# An antibody Fv against a Sarcocystidae DNA-binding domain

Our starting design is an antibody Fv, a paired heavy and light variable domain, set against a largely helical double-stranded DNA-binding domain-containing protein from Sarcocystidae. Every structure and binding outcome here comes from computer prediction, with nothing measured in an assay.

The target: MQPEEFAAAARGGFGGDAEKAKAAEAQEAMRQQMEEQRRIMLRAVLTPEAQERLHRIQLVKADKAREVETLILQSAQRGRIADKVDEATLIELLQQTSAATAAKNQPKVTVRLGL

The starting design: VH: EVQLQQSGPELVKPGASVKMSCKASGYTFTSSIIHWVKQKPGQGLEWIGYINPKNGDTKYNEKFKGKATLTSDKSSSTAYMELSSLTSEDSAVYYCARIPLFDYWGQGTLVTVSA VL: DIVMTQSPATLSVTPGDRVSLSCRASQSVDNVLHWYRQKSHESPRLLIKYADKRESGIPSRFSGSGSGSDFTLSINSVEPEDVGVYYCQNDWNDPTTFGSGTKLEIK

Predicted starting complex, target first:
Amino acid sequence: MQPEEFAAAARGGFGGDAEKAKAAEAQEAMRQQMEEQRRIMLRAVLTPEAQERLHRIQLVKADKAREVETLILQSAQRGRIADKVDEATLIELLQQTSAATAAKNQPKVTVRLGL
Amino acid sequence: EVQLQQSGPELVKPGASVKMSCKASGYTFTSSIIHWVKQKPGQGLEWIGYINPKNGDTKYNEKFKGKATLTSDKSSSTAYMELSSLTSEDSAVYYCARIPLFDYWGQGTLVTVSA
Amino acid sequence: DIVMTQSPATLSVTPGDRVSLSCRASQSVDNVLHWYRQKSHESPRLLIKYADKRESGIPSRFSGSGSGSDFTLSINSVEPEDVGVYYCQNDWNDPTTFGSGTKLEIK
Repeated sequence: MQPEEFAAAARGGFGGDAEKAKAAEAQEAMRQQMEEQRRIMLRAVLTPEAQERLHRIQLVKADKAREVETLILQSAQRGRIADKVDEATLIELLQQTSAATAAKNQPKVTVRLGL
Repeated sequence: EVQLQQSGPELVKPGASVKMSCKASGYTFTSSIIHWVKQKPGQGLEWIGYINPKNGDTKYNEKFKGKATLTSDKSSSTAYMELSSLTSEDSAVYYCARIPLFDYWGQGTLVTVSA
Repeated sequence: DIVMTQSPATLSVTPGDRVSLSCRASQSVDNVLHWYRQKSHESPRLLIKYADKRESGIPSRFSGSGSGSDFTLSINSVEPEDVGVYYCQNDWNDPTTFGSGTKLEIK
């Protein structure tokens, strides 16, 4: 963020396009940083074979892949994973995973990453 | 098919010890921690502790320190729990479980402590 | 230790009823809360993990909601096979702790 752009956004009651562009850039940078951290953490808890399998599933069933990734990371953060998740364990988990979210948890807002 | 097969019922005298087993099959034994859970007749569930079969690390509910000892044997894919200095308060069904990333429970081992 | 309080202790219903089972934690457990059902003479079975993630093979009539310290398991049309005791589990810290259970009965 350039100081001049920040100052212009702060002063411009009219500068809506520049202010929106700067806010969108900051949100995109934050999103990219969070995705990088997620990727680093997943690499630490998955074997290479499991990572490759999960990447292939992400290409065809992105929502399911994301859900399983989240479950693995949550379990790892709670100390509930004995060893790196191998391909066989990943396949077992994919067979047992489903989403149970109620419809009213989907407001008309954009994707969660754009919050 | 994933299974946790527990040893049969035990009838024991107060002051004795009992060692029960939980044999795992259908998955990589060292990839998941094994929880142990107590349930007295007609009552709720109580967590005893877990063992990490990869390295033998254990975590105990403080209430069960000195009462329960958790071990495992990689070569037989079996987890064990020993209960010492038995009293009538130890009469219960004891479960081994691979939860909550997965949902696999043993069938339970009934321990009856009879004076 | 985090105390998990379930209510009601017993719930008697007619098939087809919508029911809600309450679980309250003595302090925040974020979303690290799981729900089990135990039928008579059986091992517990996982229904919902992490507050709202339904386990594979669990019918869609079961749903979970809540975060922090207040959680609800909902069954939107009770079936006769839903008879059993329902337990919530705090898994946010050690020791992991279970609620005292809600017994679901069919009239």

Numbering runs sequentially along each chain, without an antibody scheme. The Fv straddles two target helices and the loop between them. Heavy Leu101 and Phe102 lie against the helices, around target Leu71 and Leu93, with light Tyr50 alongside. Light Asp91 and Asp94 pair with Arg80 in the target's loop, while heavy Lys54 and Arg98 pair with target Asp83 and Glu92.

Each trial modifies the best design so far, the incumbent, and is compared with it.

## Trial 1: heavy S31D

Heavy Ser31, in CDR-H1, brushes target Ala82, Asp83 and Thr89. Given S31D, the variant is expected to fall far short of the incumbent in binding. No reliable pose emerges. The new carboxylate would sit near target Asp83 and Asp86, so repulsion is a plausible cause.

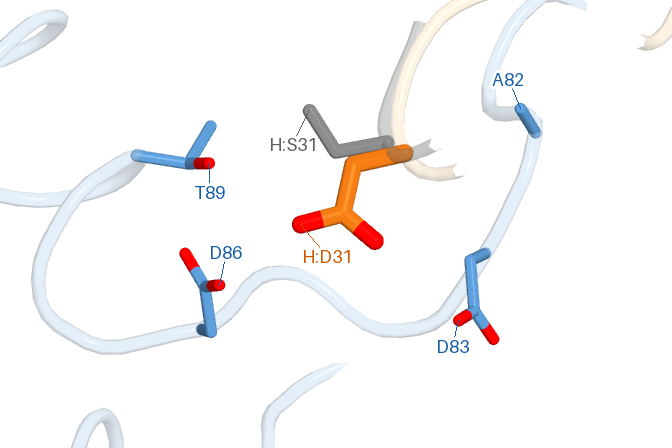
Heavy S31D near target Ala82, Asp83, Asp86 and Thr89, with the old side chain gray, the new one orange and target residues blue. Throughout, dashed lines are the polar contacts of just the one model drawn; the text follows the consensus of the predictions, so the two can differ.

## Trial 2: light Y50V

Light Tyr50, in CDR-L2, rests against target Leu71 and Gln74. If Y50V is introduced, binding is predicted to weaken. The variant's placement is uncertain, but valine probably cannot cover the stretch of helix that the ring does.

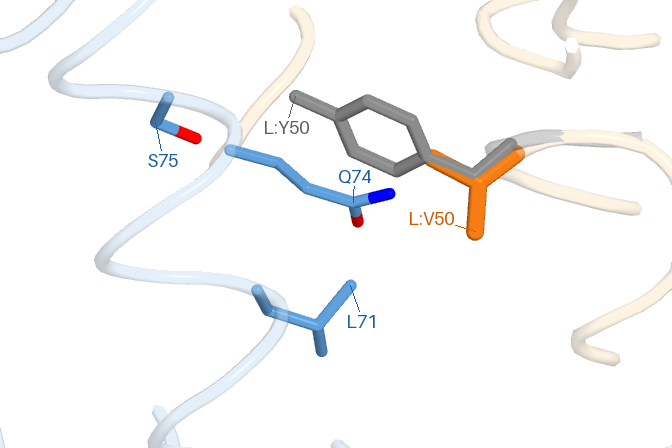
Light Y50V with target Leu71, Gln74 and Ser75.

## Trial 3: heavy Y104I

Heavy Tyr104, in CDR-H3, lies against target Gln96 and hydrogen-bonds to it. Our model estimates that Y104I leaves binding about the same. Isoleucine makes no consistent contact, which suggests the tyrosine's interaction is dispensable. A tie leaves the incumbent in place.

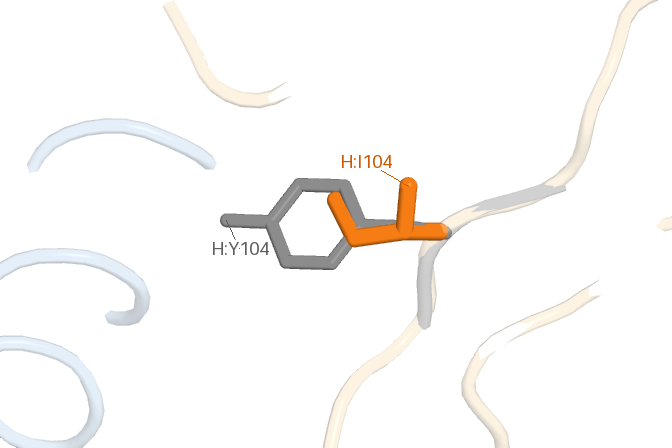
Heavy Y104I, with no target residue near enough to draw.

## Trial 4: light D94Y

Light Asp94, in CDR-L3, forms a salt bridge with target Arg80. Given D94Y, the variant is expected to bind less well than the incumbent. The model cannot place it with confidence. A bulky ring may fit poorly beside the target's loop.

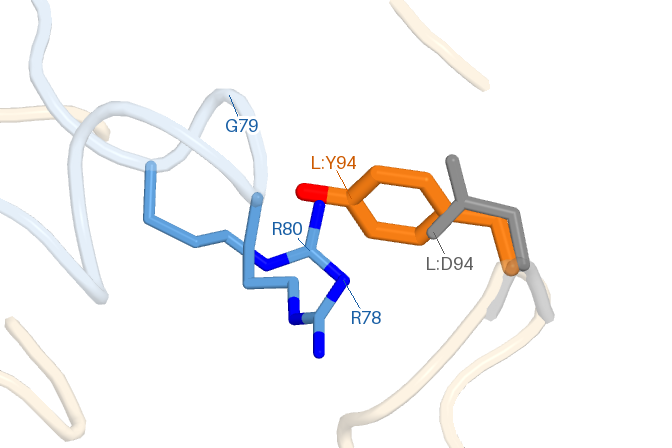
Light D94Y with target Arg78, Gly79 and Arg80.

## Trial 5: heavy L101V, light D52N

Heavy Leu101 nestles among target Leu71, Ser75 and Leu93, while light Asp52 grazes target Thr101. If L101V and D52N are introduced, predicted binding weakens sharply, and no dependable pose remains. Valine, branched close to the backbone, may suit this greasy patch badly, though we cannot separate the two substitutions.

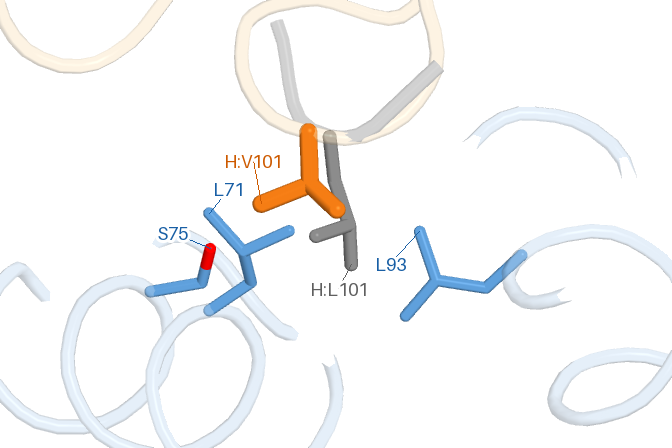
Heavy L101V with target Leu71, Ser75 and Leu93.

## Trial 6: light D94N

We return to light Asp94 and its salt bridge with target Arg80. Our model estimates that D94N boosts binding, and this variant becomes the incumbent.

Asn94 hydrogen-bonds to Arg80, and light Asn31 gains a hydrogen bond to target Gln74. Set beside the tyrosine result, this suggests that a small polar side chain matters more than charge here, perhaps because light Asp91 already supplies a countercharge.

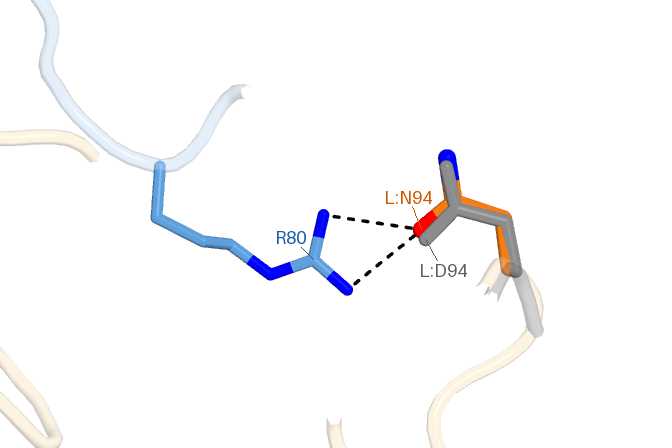
Light D94N with target Arg80.

## Trial 7: heavy I99L, light D52N, light R54L

In the incumbent, heavy Ile99, light Asp52 and light Arg54 all lack consistent contact with the target. Given I99L, D52N and R54L, the variant is expected to fall short of the incumbent in binding.

Leu99 skims target Arg80, Leu54 skims target Ala100, and Asn52 stays clear. The pose moves, bringing heavy Pro100 and Leu101 against the target's loop but breaking the hydrogen bonds of light Asn31 and Ser56. That movement may explain the loss, though no single substitution can be blamed.

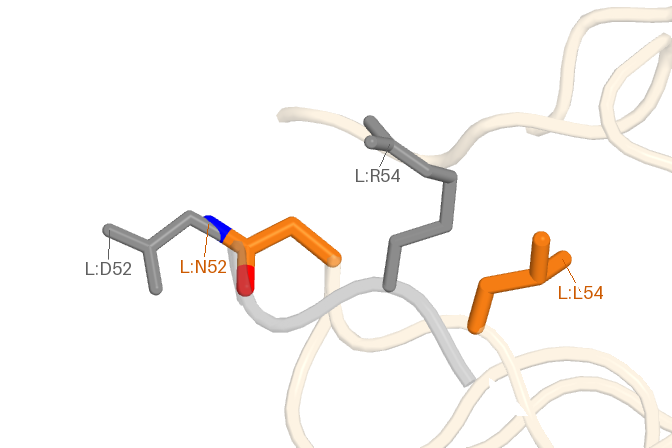
Light R54L and D52N, with no target residue near enough to draw.

## Trial 8: heavy Y50F, heavy N52F

In CDR-H2, heavy Tyr50 hydrogen-bonds to the backbone of target Gly79, and heavy Asn52 both touches target Ala82 and bonds to its backbone. If Y50F and N52F are introduced, binding is predicted to weaken greatly.

Both rings meet target Arg80, and Phe52 also reaches Ile81 and Ala82, but neither side chain can hydrogen-bond. The Fv shifts, and light Asn31 and light Tyr50 lose hydrogen bonds too. The loop's exposed backbone seems to need polar partners.

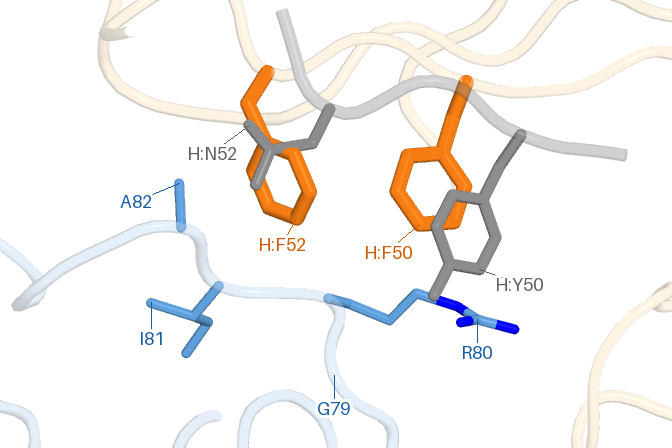
Heavy N52F and Y50F with target Gly79, Arg80, Ile81 and Ala82.

## Trial 9: heavy I33T, heavy L101P, heavy F102Y

Heavy Ile33 touches target Arg80 and Ala82. Heavy Leu101 contacts target Leu71, Ser75 and Leu93, and heavy Phe102 spans target Thr89, Glu92, Leu93 and Gln96. Our model estimates that I33T, L101P and F102Y together hardly change binding, so the incumbent stays.

The pose does change. Thr33 bonds to the backbone of target Gly79 and Arg80, Pro101 and Tyr102 both meet target Ile81, and heavy Ser31 gains backbone hydrogen bonds. Meanwhile heavy Arg98 loses its salt bridge, and heavy Asn52 and light Asn31 lose hydrogen bonds. The gains and losses apparently cancel.

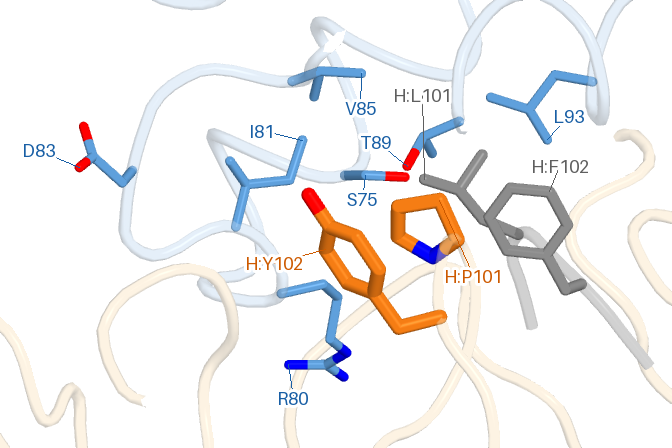
Heavy L101P and F102Y with target Ser75, Ile81, Thr89 and Leu93.

## Trial 10: heavy I33L, light K53L

Heavy Ile33 sits against target Arg80 and Ala82, and light Lys53 against target Leu71. Given I33L and K53L, the variant is expected to surpass the incumbent in binding, and we carry both forward.

Leu33 keeps the same partners, while Leu53 touches target Glu67. Leucine may fit the loop more snugly, or suit the Leu71 region better than a charged lysine does. The contacts do not tell us which.

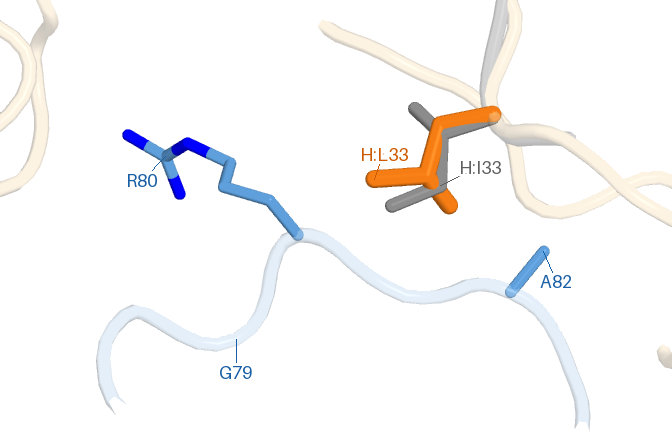
Heavy I33L with target Gly79, Arg80 and Ala82.

## Trial 11: heavy F102L, light W92K, light N94D

Heavy Phe102 covers target Thr89, Glu92, Leu93 and Gln96. Light Trp92 leans on target Arg78 and bonds to it through the backbone, and light Asn94 bonds to target Arg80. If F102L, W92K and N94D are introduced, predicted binding drops steeply.

Leu102 retains only Glu92 and Leu93, and Lys92 only the backbone bond. Asp94 forms salt bridges with both arginines, but heavy Arg98 loses its own. Removing two aromatic surfaces probably hurts, and the trial also reverses the substitution favored in trial 6.

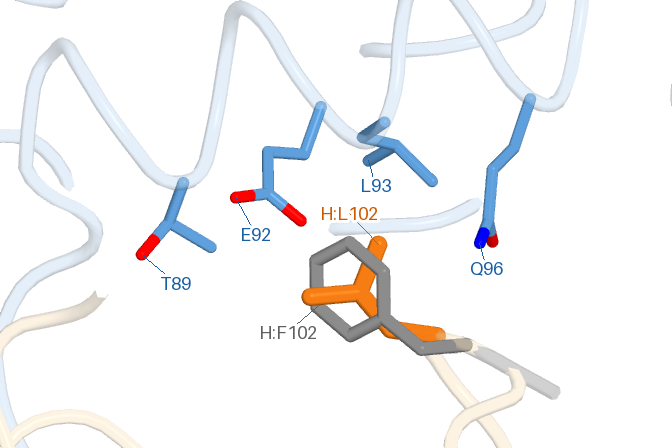
Heavy F102L with target Thr89, Glu92, Leu93 and Gln96.

## Trial 12: light R54L

Light Arg54 now just grazes target Ala100. Our model estimates that R54L alone makes little difference to binding, and the incumbent stands. Leucine finds no lasting contact, so this edge position seems to contribute little with either residue.

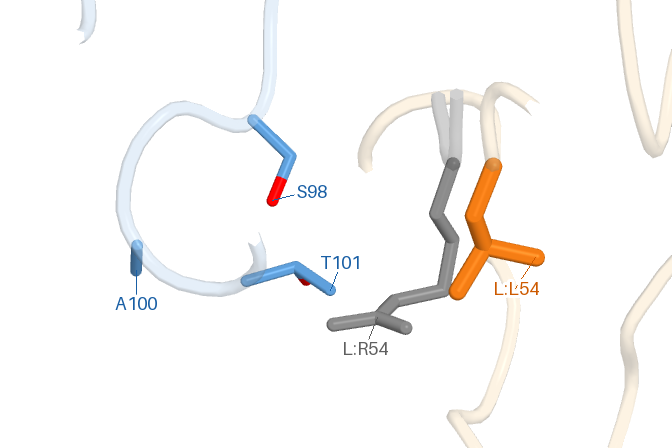
Light R54L near target Ser98, Ala100 and Thr101.

## Trial 13: heavy R98H, light S56L, light W92K

Heavy Arg98 pairs with target Glu92. Light Ser56 touches target Gln96, with a hydrogen bond between their backbones, and light Trp92 lies against target Arg78. Given R98H, S56L and W92K, the variant is expected to bind far less well than the incumbent.

There is no trustworthy pose to inspect. Histidine is shorter than arginine and mostly neutral, leucine may crowd Gln96, and lysine brings positive charge toward Arg78. Any of these could contribute.

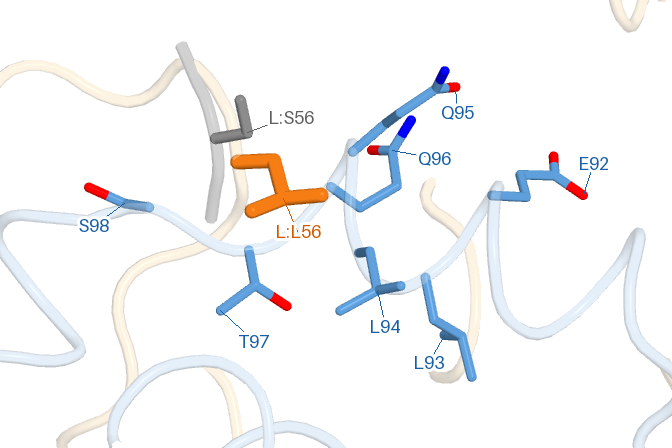
Light S56L beside the target stretch from Glu92 to Ser98.

## Trial 14: light Y50N

Light Tyr50 covers target Leu71 and Gln74, and in this incumbent also hydrogen-bonds to the side chain and backbone of target Ser75. If Y50N is introduced, binding is predicted to weaken.

Asn50 still touches Leu71 and bonds to Gln74, but the Ser75 bonds disappear, and heavy Leu101 loses contact with Leu71. As with valine, a smaller side chain seems unable to replace the ring's breadth and reach.

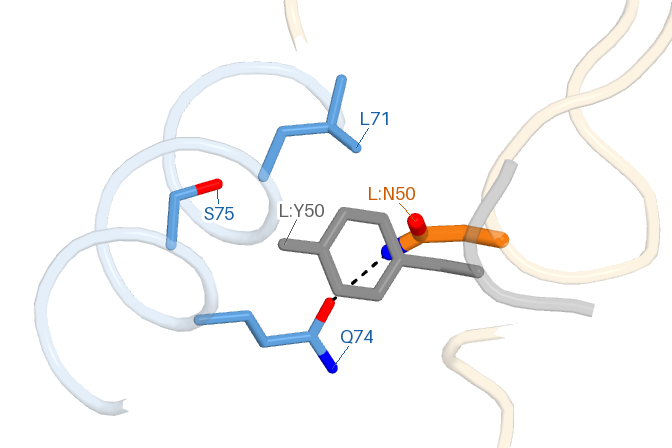
Light Y50N with target Leu71, Gln74 and Ser75.

## Trial 15: light D52S, light S56T

Light Asp52 has no regular target partner, while light Ser56 touches target Gln96 and shares a backbone hydrogen bond with it. Our model estimates that D52S and S56T leave binding essentially unchanged, so neither is kept.

Ser52 stays clear of the target. Thr56 adds hydrogen bonds to the backbone of target Gln96 and Thr97, while light Tyr50 loses its bond to the Ser75 backbone. Extra bonds at the rim may count for little, since water competes for them.

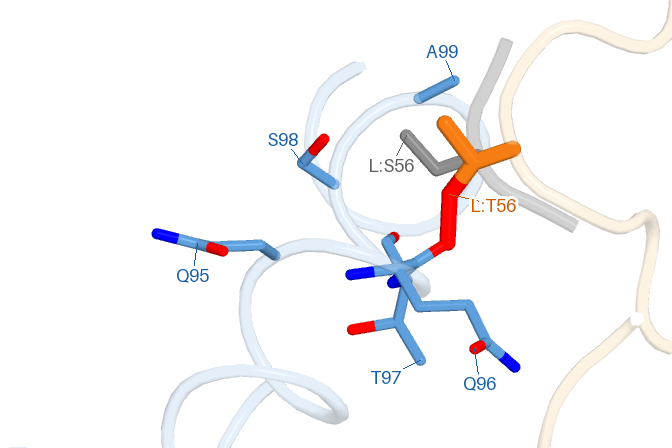
Light S56T with target Gln95, Gln96, Thr97 and Ser98.

## Trial 16: heavy T28R, light R54L, light T96I

Heavy Thr28 makes no consistent contact, light Arg54 grazes target Ala100, and light Thr96 brushes target Arg80. Given T28R, R54L and T96I, the variant is expected to outdo the incumbent in binding, and it takes over with all three.

Arg28 forms salt bridges with target Asp83 and Asp86, the acidic patch we met in trial 1. Ile96 settles against Arg80, and Leu54 stays off the target. Light Tyr50 gives up one bond to Ser75. Since R54L alone was neutral, the gain probably comes from Arg28, Ile96 or both.

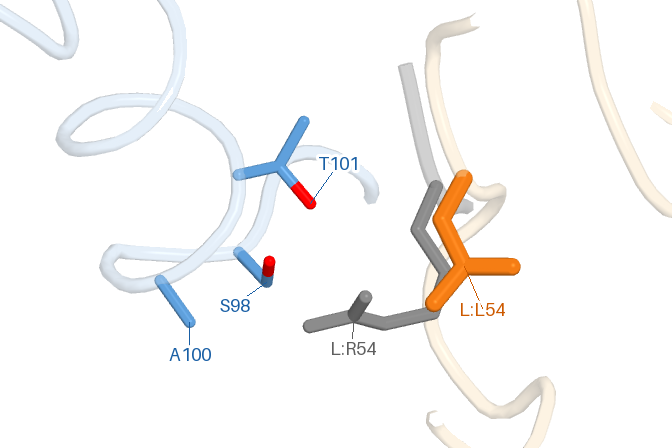
Light R54L near target Ser98, Ala100 and Thr101.

## Trial 17: heavy F102E

Heavy Phe102 still lies across target Thr89, Glu92, Leu93 and Gln96. If F102E is introduced, predicted binding weakens severely, and the incumbent stays.

Glu102 holds on to Thr89 alone and puts its charge close to target Glu92. Light Val32 and Lys49 lose their contacts as well. Repulsion and the lost cover over Leu93 are the likely causes.

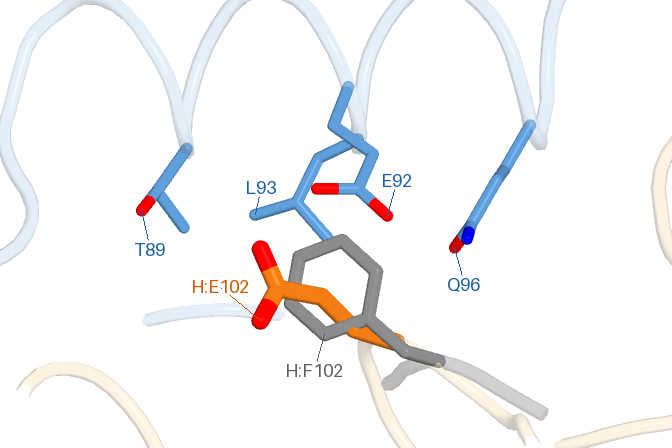
Heavy F102E with target Thr89, Glu92, Leu93 and Gln96.

## What this target wants

The best design is the one from trial 16, carrying heavy T28R and I33L with light K53L, R54L, D94N and T96I. It is predicted to bind far better than the starting design, through a confidently modelled interface.

Its sequence: VH: EVQLQQSGPELVKPGASVKMSCKASGYRFTSSLIHWVKQKPGQGLEWIGYINPKNGDTKYNEKFKGKATLTSDKSSSTAYMELSSLTSEDSAVYYCARIPLFDYWGQGTLVTVSA VL: DIVMTQSPATLSVTPGDRVSLSCRASQSVDNVLHWYRQKSHESPRLLIKYADLLESGIPSRFSGSGSGSDFTLSINSVEPEDVGVYYCQNDWNNPITFGSGTKLEIK

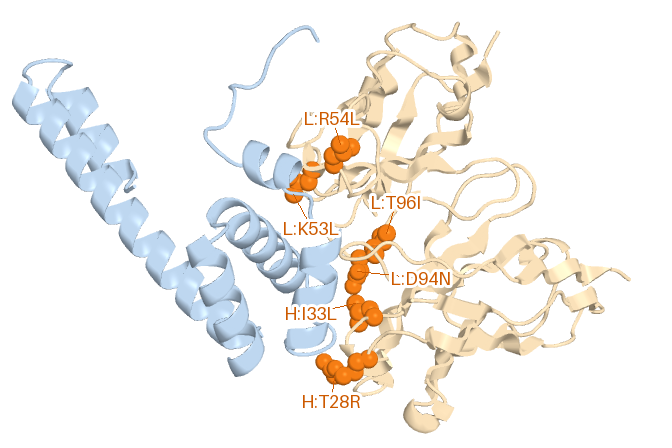
The whole final complex, with the target pale blue, the binder pale orange and the side chains that differ from the start as orange spheres.

On the helices, the predictions favor broad hydrophobic cover over target Leu71 and Leu93. Heavy Leu101, heavy Phe102 and light Tyr50 provide it, joined by light Leu53. The clearest single-substitution evidence supports keeping rings at heavy 102 and light 50.

At the target's loop, they favor a mixed setting for Arg80: a charge from light Asp91, a small neutral hydrogen-bonding side chain at light 94, and nonpolar contact from heavy Leu33 and light Ile96. Light Trp92 covers target Arg78, and heavy Asn52 bonds to the loop's backbone. Positive side chains at heavy 28, 54 and 98 meet target Asp83, Asp86 and Glu92. Much of this rests on combined substitutions or on contacts alone, so individual contributions remain uncertain.

The predictions disfavor acidic residues at heavy 31 or 102, a bulky ring at light 94, a small residue at light 50, and removing both polar groups at heavy 50 and 52. Heavy 104 and light 54 appear to tolerate change, so the contacts to protect first are those on the hydrophobic patch and the loop.